The surface covered by the binder lay on a nuclear transport factor 2 family protein from Sciscionella, and consisted of two mainly helical stretches with short adjoining loops. It mixed charged side chains with nonpolar patches and exposed backbone. A 72-residue minibinder met it with three strands and a loop. All structures and binding outcomes described here were computed, and none was checked by experiment.

Target sequence: MSNTPNAGQVLRNCVELLEQGQFTEAIERYYADDVVVEHAFGIADPSRWEGKRALLEHLANAGPSTAREFHVRNVVLYEGADPEVAIVEWDTEGVSAVGKPFKAANLLVARVRGGRIVHSRDYHDHLRLAAANDALPGLVEALS

Starting binder sequence: MKNMTKEEFEKKFGVELVAFKDNIVLIESKSTGRYLSFKVYPEDKSYKLSNLKDSMDDEDLELIEKIFKELI

Structure prediction before any mutation:
């Protein structure tokens, strides 16, 4: 019998590692080498990463590790009819790199095969995060 | 990386330097093939791992310590 965690368990394990600040461990352990990750509401380029390395590089430059404080709240997991797919939502609260408090809602829809995420569509509150990092004017300029 | 190029860093430590920004270091170890990352806190002369320490072998831990000492 398979001892491979199902999609829901993989997502829960990832969020637990994220809350512990173990961002690289989560990707190493639970993401496929050829994973595709998309920011569904992505505003600026890039909003799609192909491969574990590209994802890790992105997270090191712009991910939760850049915050001074980072907390995960209100984790809710959903499993649907497709056993490969699960959805997790959570809130983040913290203090940005520039010292501003933030709260943001997050959701991701992941497809899991062989105990690893092979595709993820990630939904983040990009405007709140940009505002918290004093990046909103630059974002507005880029979209104008 | 004070007066050290990316290539010099990679040769010295046997790594591929994937990212280095805002005191966050992300490397790929050439000896183990693992991605390793940590954030340096210069004021405290400390670092915080983004890998579980229990899942790392002694070579990876020694590598992180050597890099950390170079950065502080």
């Amino acid at each position: 019998m398979s001892n491979t965690p199902n999609a829901g368990q993989v997502l829960r394990n990832c969020v637990e590692l994220l809350e512990q600040g173990q961002f690289t461990e989560a990707i190493e352990r639970y993401y496929a080498d050829d994973v595709v990750v998309e920011h569904a509401f992505g505003i600026a380029d890039p909003s799609r990463w192909e491969g574990k390395r590209a994802l890790l590089e992105h997270l090191a430059n712009a991910g939760p590790s850049t915050a001074r404080e980072f907390h995960v709240r209100n984790v809710v997991l959903y499993e649907g009819a497709d056993p490969e797919v699960a959805i997790v939502e959570w809130d983040t609260e913290g203090v940005s790199a520039v010292g501003k408090p933030f709260k943001a809602a997050n959701l991701l829809v992941a497809r899991v095969r062989g105990g690893r995420i092979v595709h993820s569509r990630d939904y983040h509150d990009h405007l709140r995060l940009a505002a918290a990092n004093d990046a909103l004017p630059g974002l507005v300029e880029a979209l104008s | 990386m004070k007066n050290m190029t990316k290539e010099e860093f990679e040769k010295k430590f046997g790594v591929e330097l994937v990212a280095f920004k805002d005191n966050i270091v992300l490397i790929e170890s050439k000896s183990t093939g693992r991605y390793l990352s940590f954030k340096v806190y210069p004021e405290d002369k400390s670092y915080k791992l983004s890998n579980l320490k229990d899942s790392m072998d002694d070579e990876d831990l020694e590598l992180i310590e050597k890099i950390f000492k170079e950065l502080i």

Each step made one or more substitutions in the current lead, initially the starting design, and was judged against it.

The first step was V18→L/Y35→F/L52→I. In the binder, V18 had rested against target R53 and E57, Y35 against target E28, K52, R53 and L56, and L52 against target L17, Q22 and E25. The predicted outcome was a large loss of affinity. No reliable binding arrangement emerged, and although each substitution was chemically conservative, their separate effects could not be resolved.

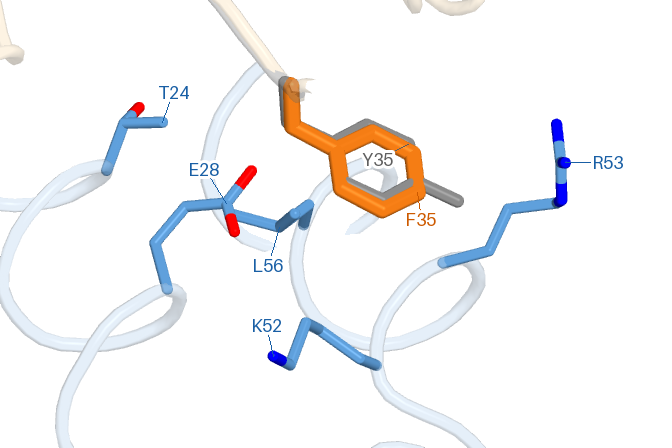
Binder Y35→F near target E28, K52, R53 and L56, with the old side chain in gray, the new one in orange and target residues in blue. The close-ups each come from a single predicted structure, whose polar contacts are dashed; some don't hold up in repeat predictions, and the text doesn't count them.

Y35→I then altered that third-strand tyrosine alone, whose contacts included a backbone hydrogen bond with target E28. For this variant, the predicted strength of binding shrank sharply, and the binder could not be placed with confidence. A short, branched side chain probably could not replace a flat ring lying among the long target side chains of K52 and R53.

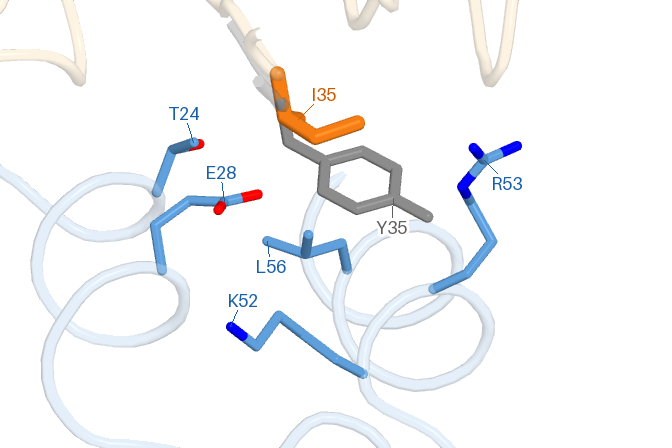
Binder Y35→I beside target T24, E28, K52, R53 and L56.

R34→H replaced the neighboring arginine, which had formed a salt bridge with target E25. Following this substitution, the modelled complex was less stable. The histidine only grazed target E28, and the hydrogen bond from binder S55 to target E25 also disappeared. Being shorter and mostly uncharged, histidine was presumably a poorer partner for this acidic patch.

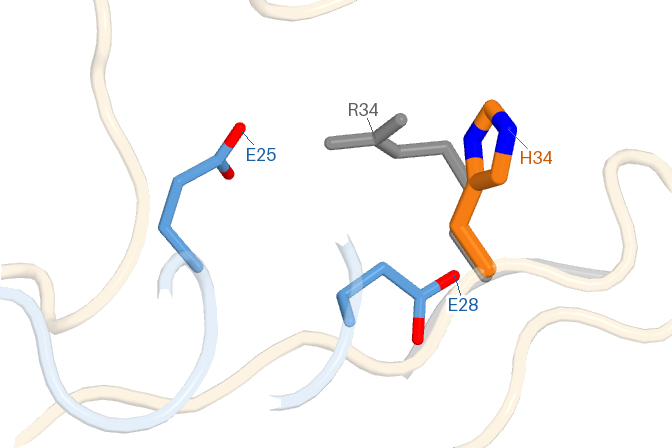
Binder R34→H with target E25 and E28.

K21→P/Y35→E/S50→R again involved the tyrosine, along with binder K21, which lay against target N61, and binder S50, whose backbone bonded to that of target T24 and E25. The variant was predicted to be far less able to bind, and it had no dependable pose. Proline may have disrupted the first strand, or the loss of the ring may have sufficed; the combination left the cause open.

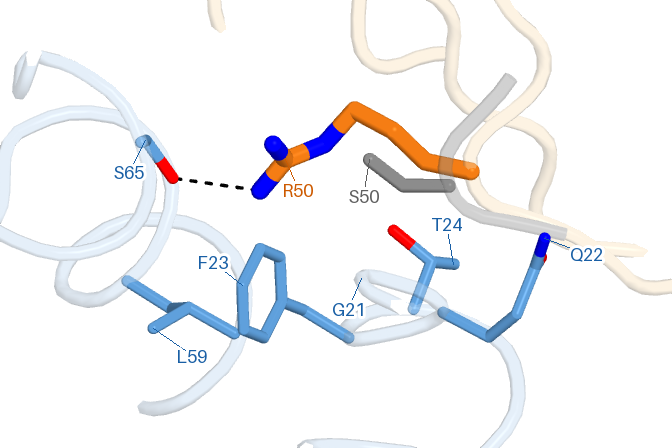
Binder S50→R among target G21, Q22, F23, T24, L59 and S65.

The next step was E16→R/N51→F/S55→F. Binder E16 had paired with target R53, N51 had touched target T24 and made a backbone hydrogen bond with Q22, and S55 had bonded to target E25. Predicted binding worsened greatly, leaving no credible arrangement. Placing arginine opposite arginine could have caused repulsion, and the rings could have crowded the loop, but neither effect was isolated.

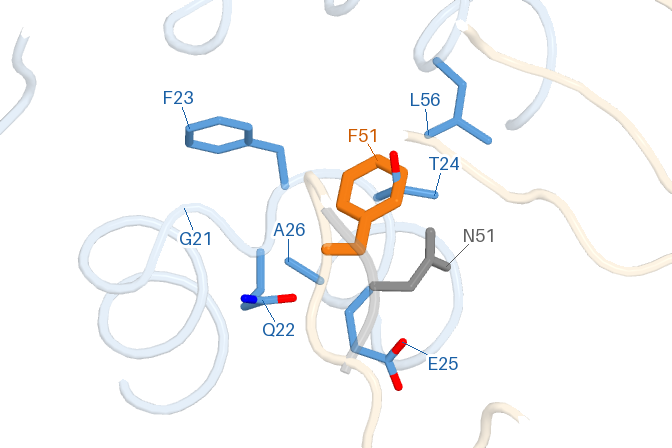
Binder N51→F near target Q22, T24 and E25, with the variant laid onto the earlier design's pose.

K39→L exchanged a third-strand lysine that had donated a hydrogen bond to the backbone of target S65. A loss of affinity was predicted. The leucine barely reached S65, and with no side-chain donor it could not bond to a backbone carbonyl, which likely accounted for the decline.

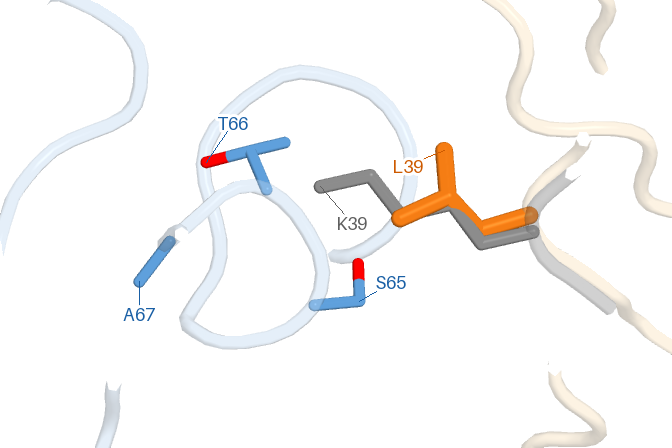
Binder K39→L alongside target S65, T66 and A67.

S55→Y put a large aromatic residue in place of the loop serine that had bonded to target E25. For this variant, the computed strength of binding fell. The tyrosine lay against target E25 and R29 but no longer made the hydrogen bond, suggesting that added surface did not make up for a well-placed hydroxyl.

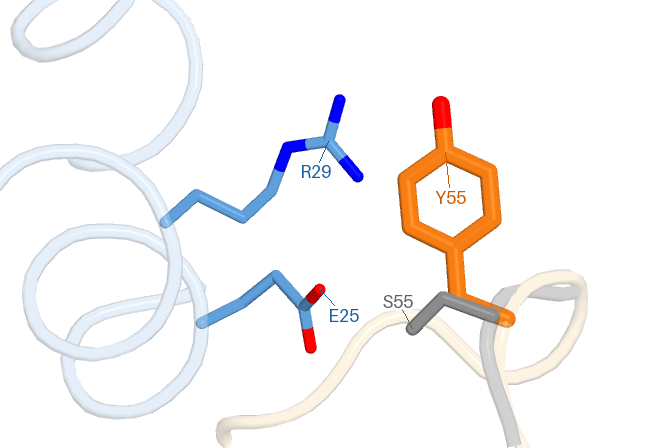
Binder S55→Y with target E25 and R29.

L36→D/S37→E/N51→L changed binder residues clustered around target T24: L36 had brushed it, S37 had hydrogen-bonded to it, and N51 had rested on it. Following these substitutions, the complex was predicted to be much less stable, and its geometry was uncertain. New negative charges near target E25 and E28 were one plausible cause, although no single substitution could be blamed.

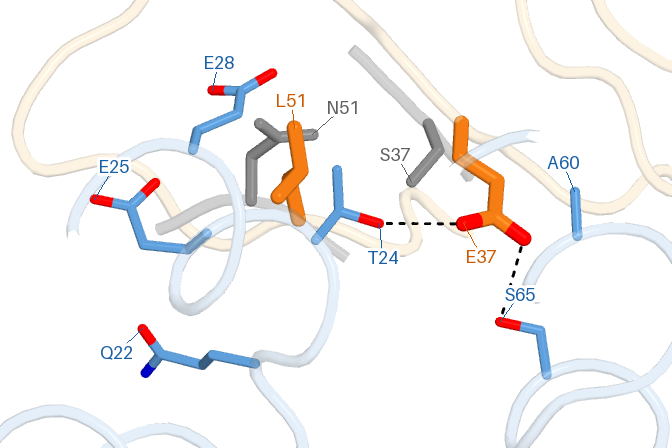
Binder N51→L and S37→E near target Q22, T24, E25 and E28.

K21→Y altered only the first-strand lysine that lay against target N61. The variant was expected to be much less able to bind, and no trustworthy pose was found. A rigid ring may have fitted poorly where a flexible chain had followed the target helix, though there were no contacts from which to confirm this.

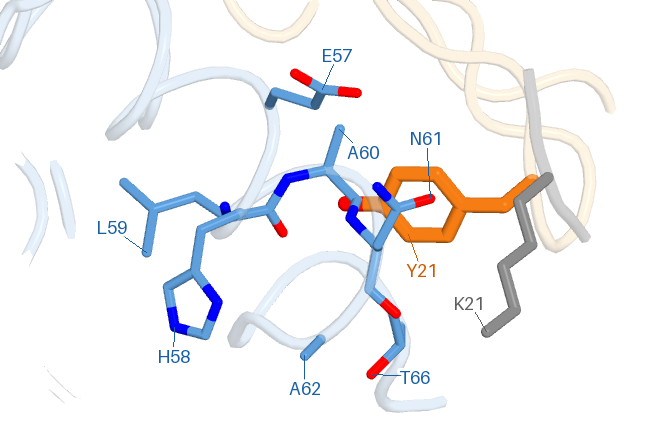
Binder K21→Y near target E57, A60 and N61, with the variant laid onto the earlier design's pose.

Y35→S reduced the tyrosine spanning target E28, K52, R53 and L56 to a small polar residue. Modelled binding worsened severely, again without a settled arrangement. Serine kept a hydroxyl but had neither the reach nor the surface of tyrosine. Taken with the isoleucine result, this suggested that the site needed a large side chain, probably an aromatic one.

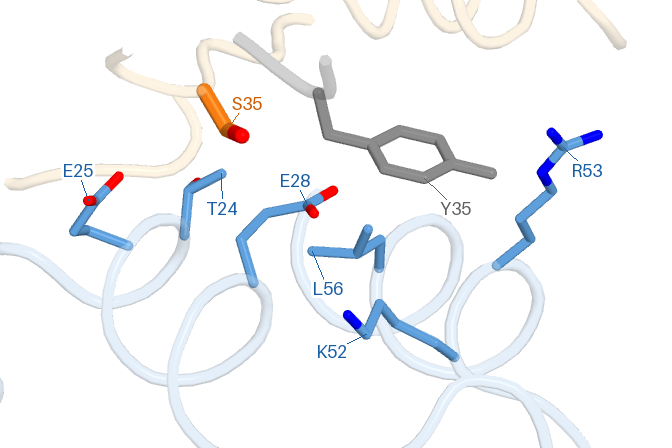
Binder Y35→S facing target E28, K52, R53 and L56.

L52→H replaced the loop leucine that touched target L17, Q22 and E25 and made backbone hydrogen bonds with the latter two. The prediction was essentially no change in affinity, and the substitution was not retained. Histidine still lay against Q22 and E25 and kept the bond to E25, but lost L17 and the bond to Q22. Binder R34 also lost its salt bridge, and binder N51 its bond to target Q22. The contacts did not explain why these losses cost so little.

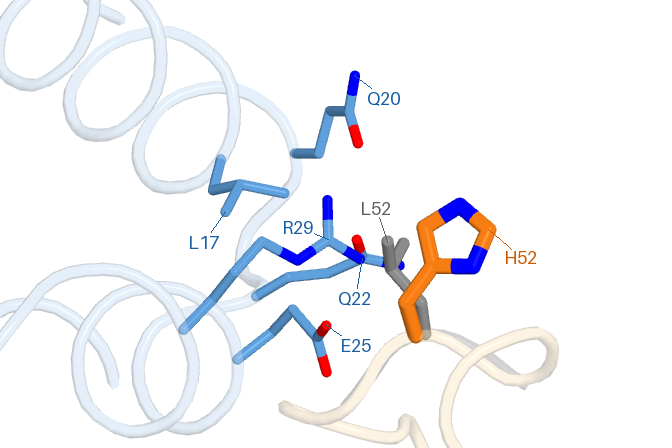
Binder L52→H with target L17, Q20, Q22, E25 and R29.

E28→D/K39→M/S50→A combined substitutions across the interface. Binder E28 had formed a salt bridge with target R53, K39 had bonded to the backbone of target S65, and S50 had paired with the backbone of target T24 and E25. For this variant, predicted binding strength dropped steeply, and no pose was convincing. Methionine, like leucine earlier, lacked the lysine's donor, and aspartate may have fallen short of R53, but their shares were unknown.

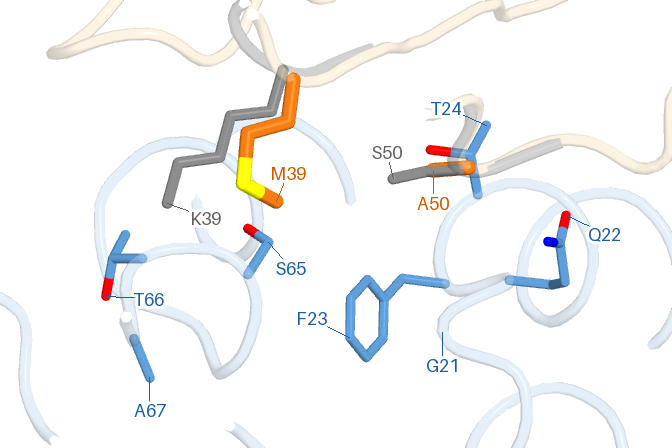
Binder S50→A and K39→M near target F23, T24, S65, T66 and A67.

S37→G removed the third-strand side chain that had hydrogen-bonded to target T24. Following this substitution, the modelled complex was more stable, and the variant became the current lead. Glycine itself hardly touched T24, but binder S50 now packed against target F23 and gained a hydrogen bond to T24, while binder N51 gained one to target E25. Removing the serine seemingly let the loop settle closer to the target, which outweighed the bond given up.

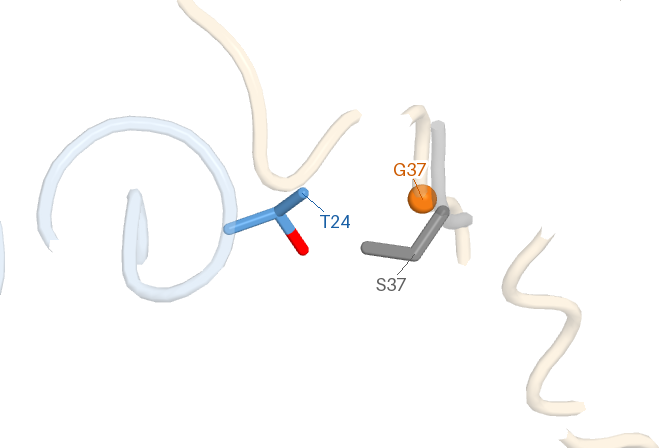
Binder S37→G opposite target T24.

E16→D, made in this glycine-bearing lead, shortened the first-strand acid that paired with target R53. The variant was predicted to be about as able to bind, and the current lead was kept. Aspartate only skimmed R53, and binder S50 lost its contact with target F23. This salt bridge thus appeared dispensable, perhaps because binder E28 also served the same arginine.

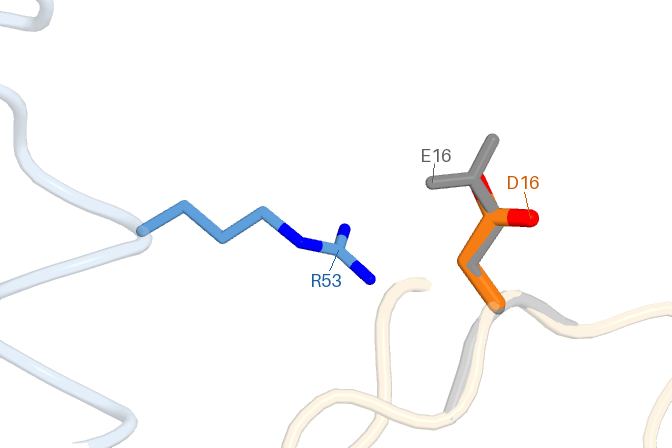
Binder E16→D with target R53.

I24→V/L36→I/S50→F followed. Binder I24 had packed against target A60, S65 and T66, L36 had brushed target T24, and S50 had touched target F23 and bonded to T24 and E25. Predicted binding improved, and all three substitutions entered the current lead. The phenylalanine lay against target F23 and S65, and its backbone pairing now included F23 as well as T24 and E25. Valine kept A60 and S65 but not T66, while isoleucine remained marginal to T24. Binder K39 lost its bond to target S65, and binder N51 its bond to target E25. Aromatic packing was an attractive explanation for the gain, but the phenylalanine was never tested alone.

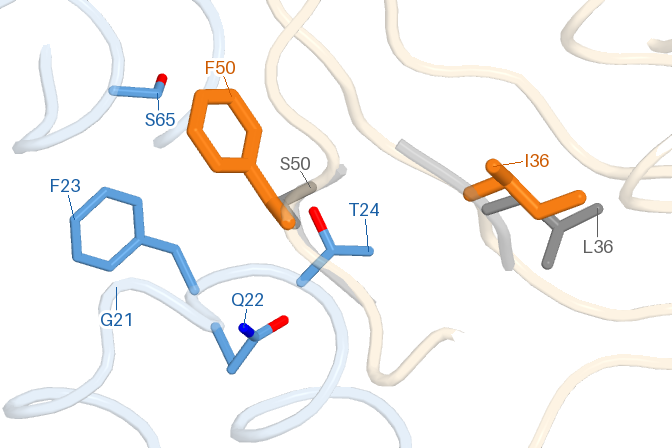
Binder S50→F and L36→I near target G21, Q22, F23, T24 and S65.

V18→N/R34→Y/K39→R was applied to the updated lead, in which binder V18 rested on target R53 and E57, R34 only grazed target E28, and K39 bonded to the backbone of target A67. The predicted outcome was a large loss of affinity. Neither the asparagine nor the tyrosine kept a steady contact, the arginine barely met target S65, and the salt bridge between binder E28 and target R53 was gone. Losing the nonpolar valine may have loosened the region around R53, although the other substitutions could also have contributed.

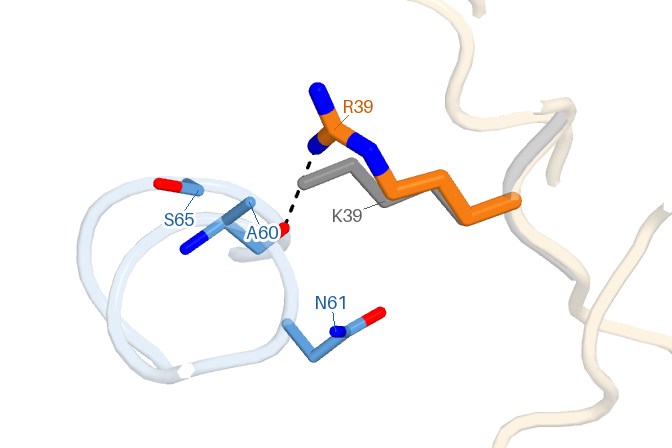
Binder K39→R near target A60, N61 and S65, with the old binder laid onto the new pose.

I36→M changed a third-strand residue that had made only slight contact with target T24. For this variant, the computed strength of binding shrank greatly, so the current lead stood. Methionine was just as marginal to T24, and hydrogen bonds even returned from binder K39 to the backbone of target S65 and from binder N51 to target E25. The contacts therefore did not explain the result; a disturbance of the binder's own packing was one possibility.

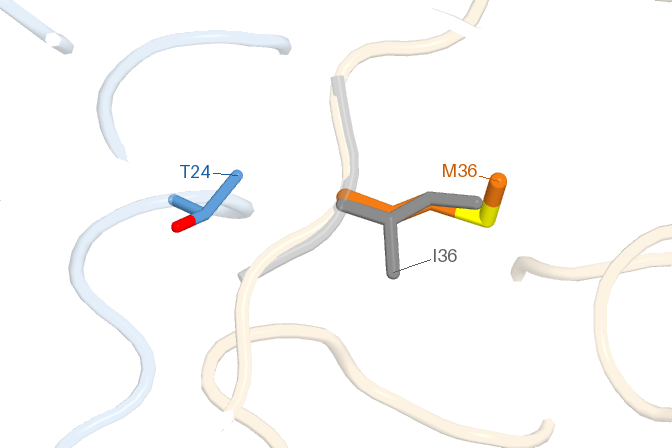
Binder I36→M with target T24.

The best design overall carried I24→V/L36→I/S37→G/S50→F. It was predicted to bind far better than the starting design, and its interface was modelled with confidence.

Final binder sequence: MKNMTKEEFEKKFGVELVAFKDNVVLIESKSTGRYIGFKVYPEDKSYKLFNLKDSMDDEDLELIEKIFKELI

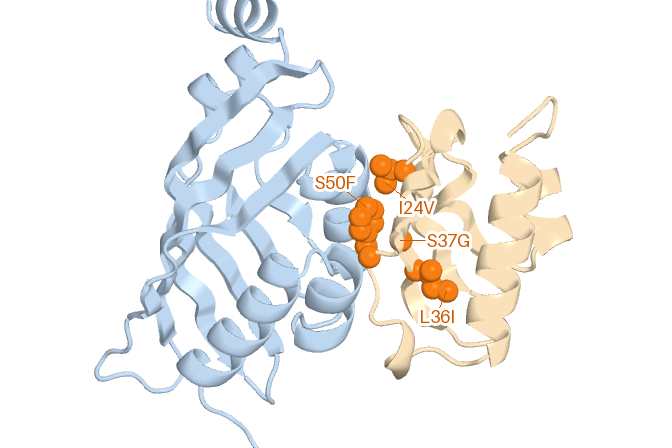
The final complex, with the target in pale blue, the binder in pale orange and the side chains that differ from the start as orange spheres.

Taken together, the predictions favored a binder whose loop, at positions 50 to 52, made backbone hydrogen bonds along target Q22 to E25. They favored glycine at binder position 37, opposite target T24, and a small hydrogen-bonding serine at 55 for target E25. Phenylalanine at 50 sat against target F23, with the caveat that it arrived together with valine at 24 and isoleucine at 36. Leucine at 52 reached target L17, although histidine was tolerated.

Along the other helical stretch, the favored design kept tyrosine at binder position 35 against target K52, R53 and L56, and nonpolar residues at 18, 24 and 26 over the surface from target R53 to S65. Target R53 was met by acids at binder 16 and 28, of which the former could be shortened. Lysine was preferred at binder 21, beside target N61, and at 39, where it could bond to exposed target backbone.

The predictions argued against smaller side chains at binder position 35, tyrosine at 21 or 55, histidine in place of arginine at 34, leucine at 39 and methionine at 36. Additional hydrogen bonds did not by themselves signal better predicted binding, and a residue that scarcely touched the target was not necessarily free to change.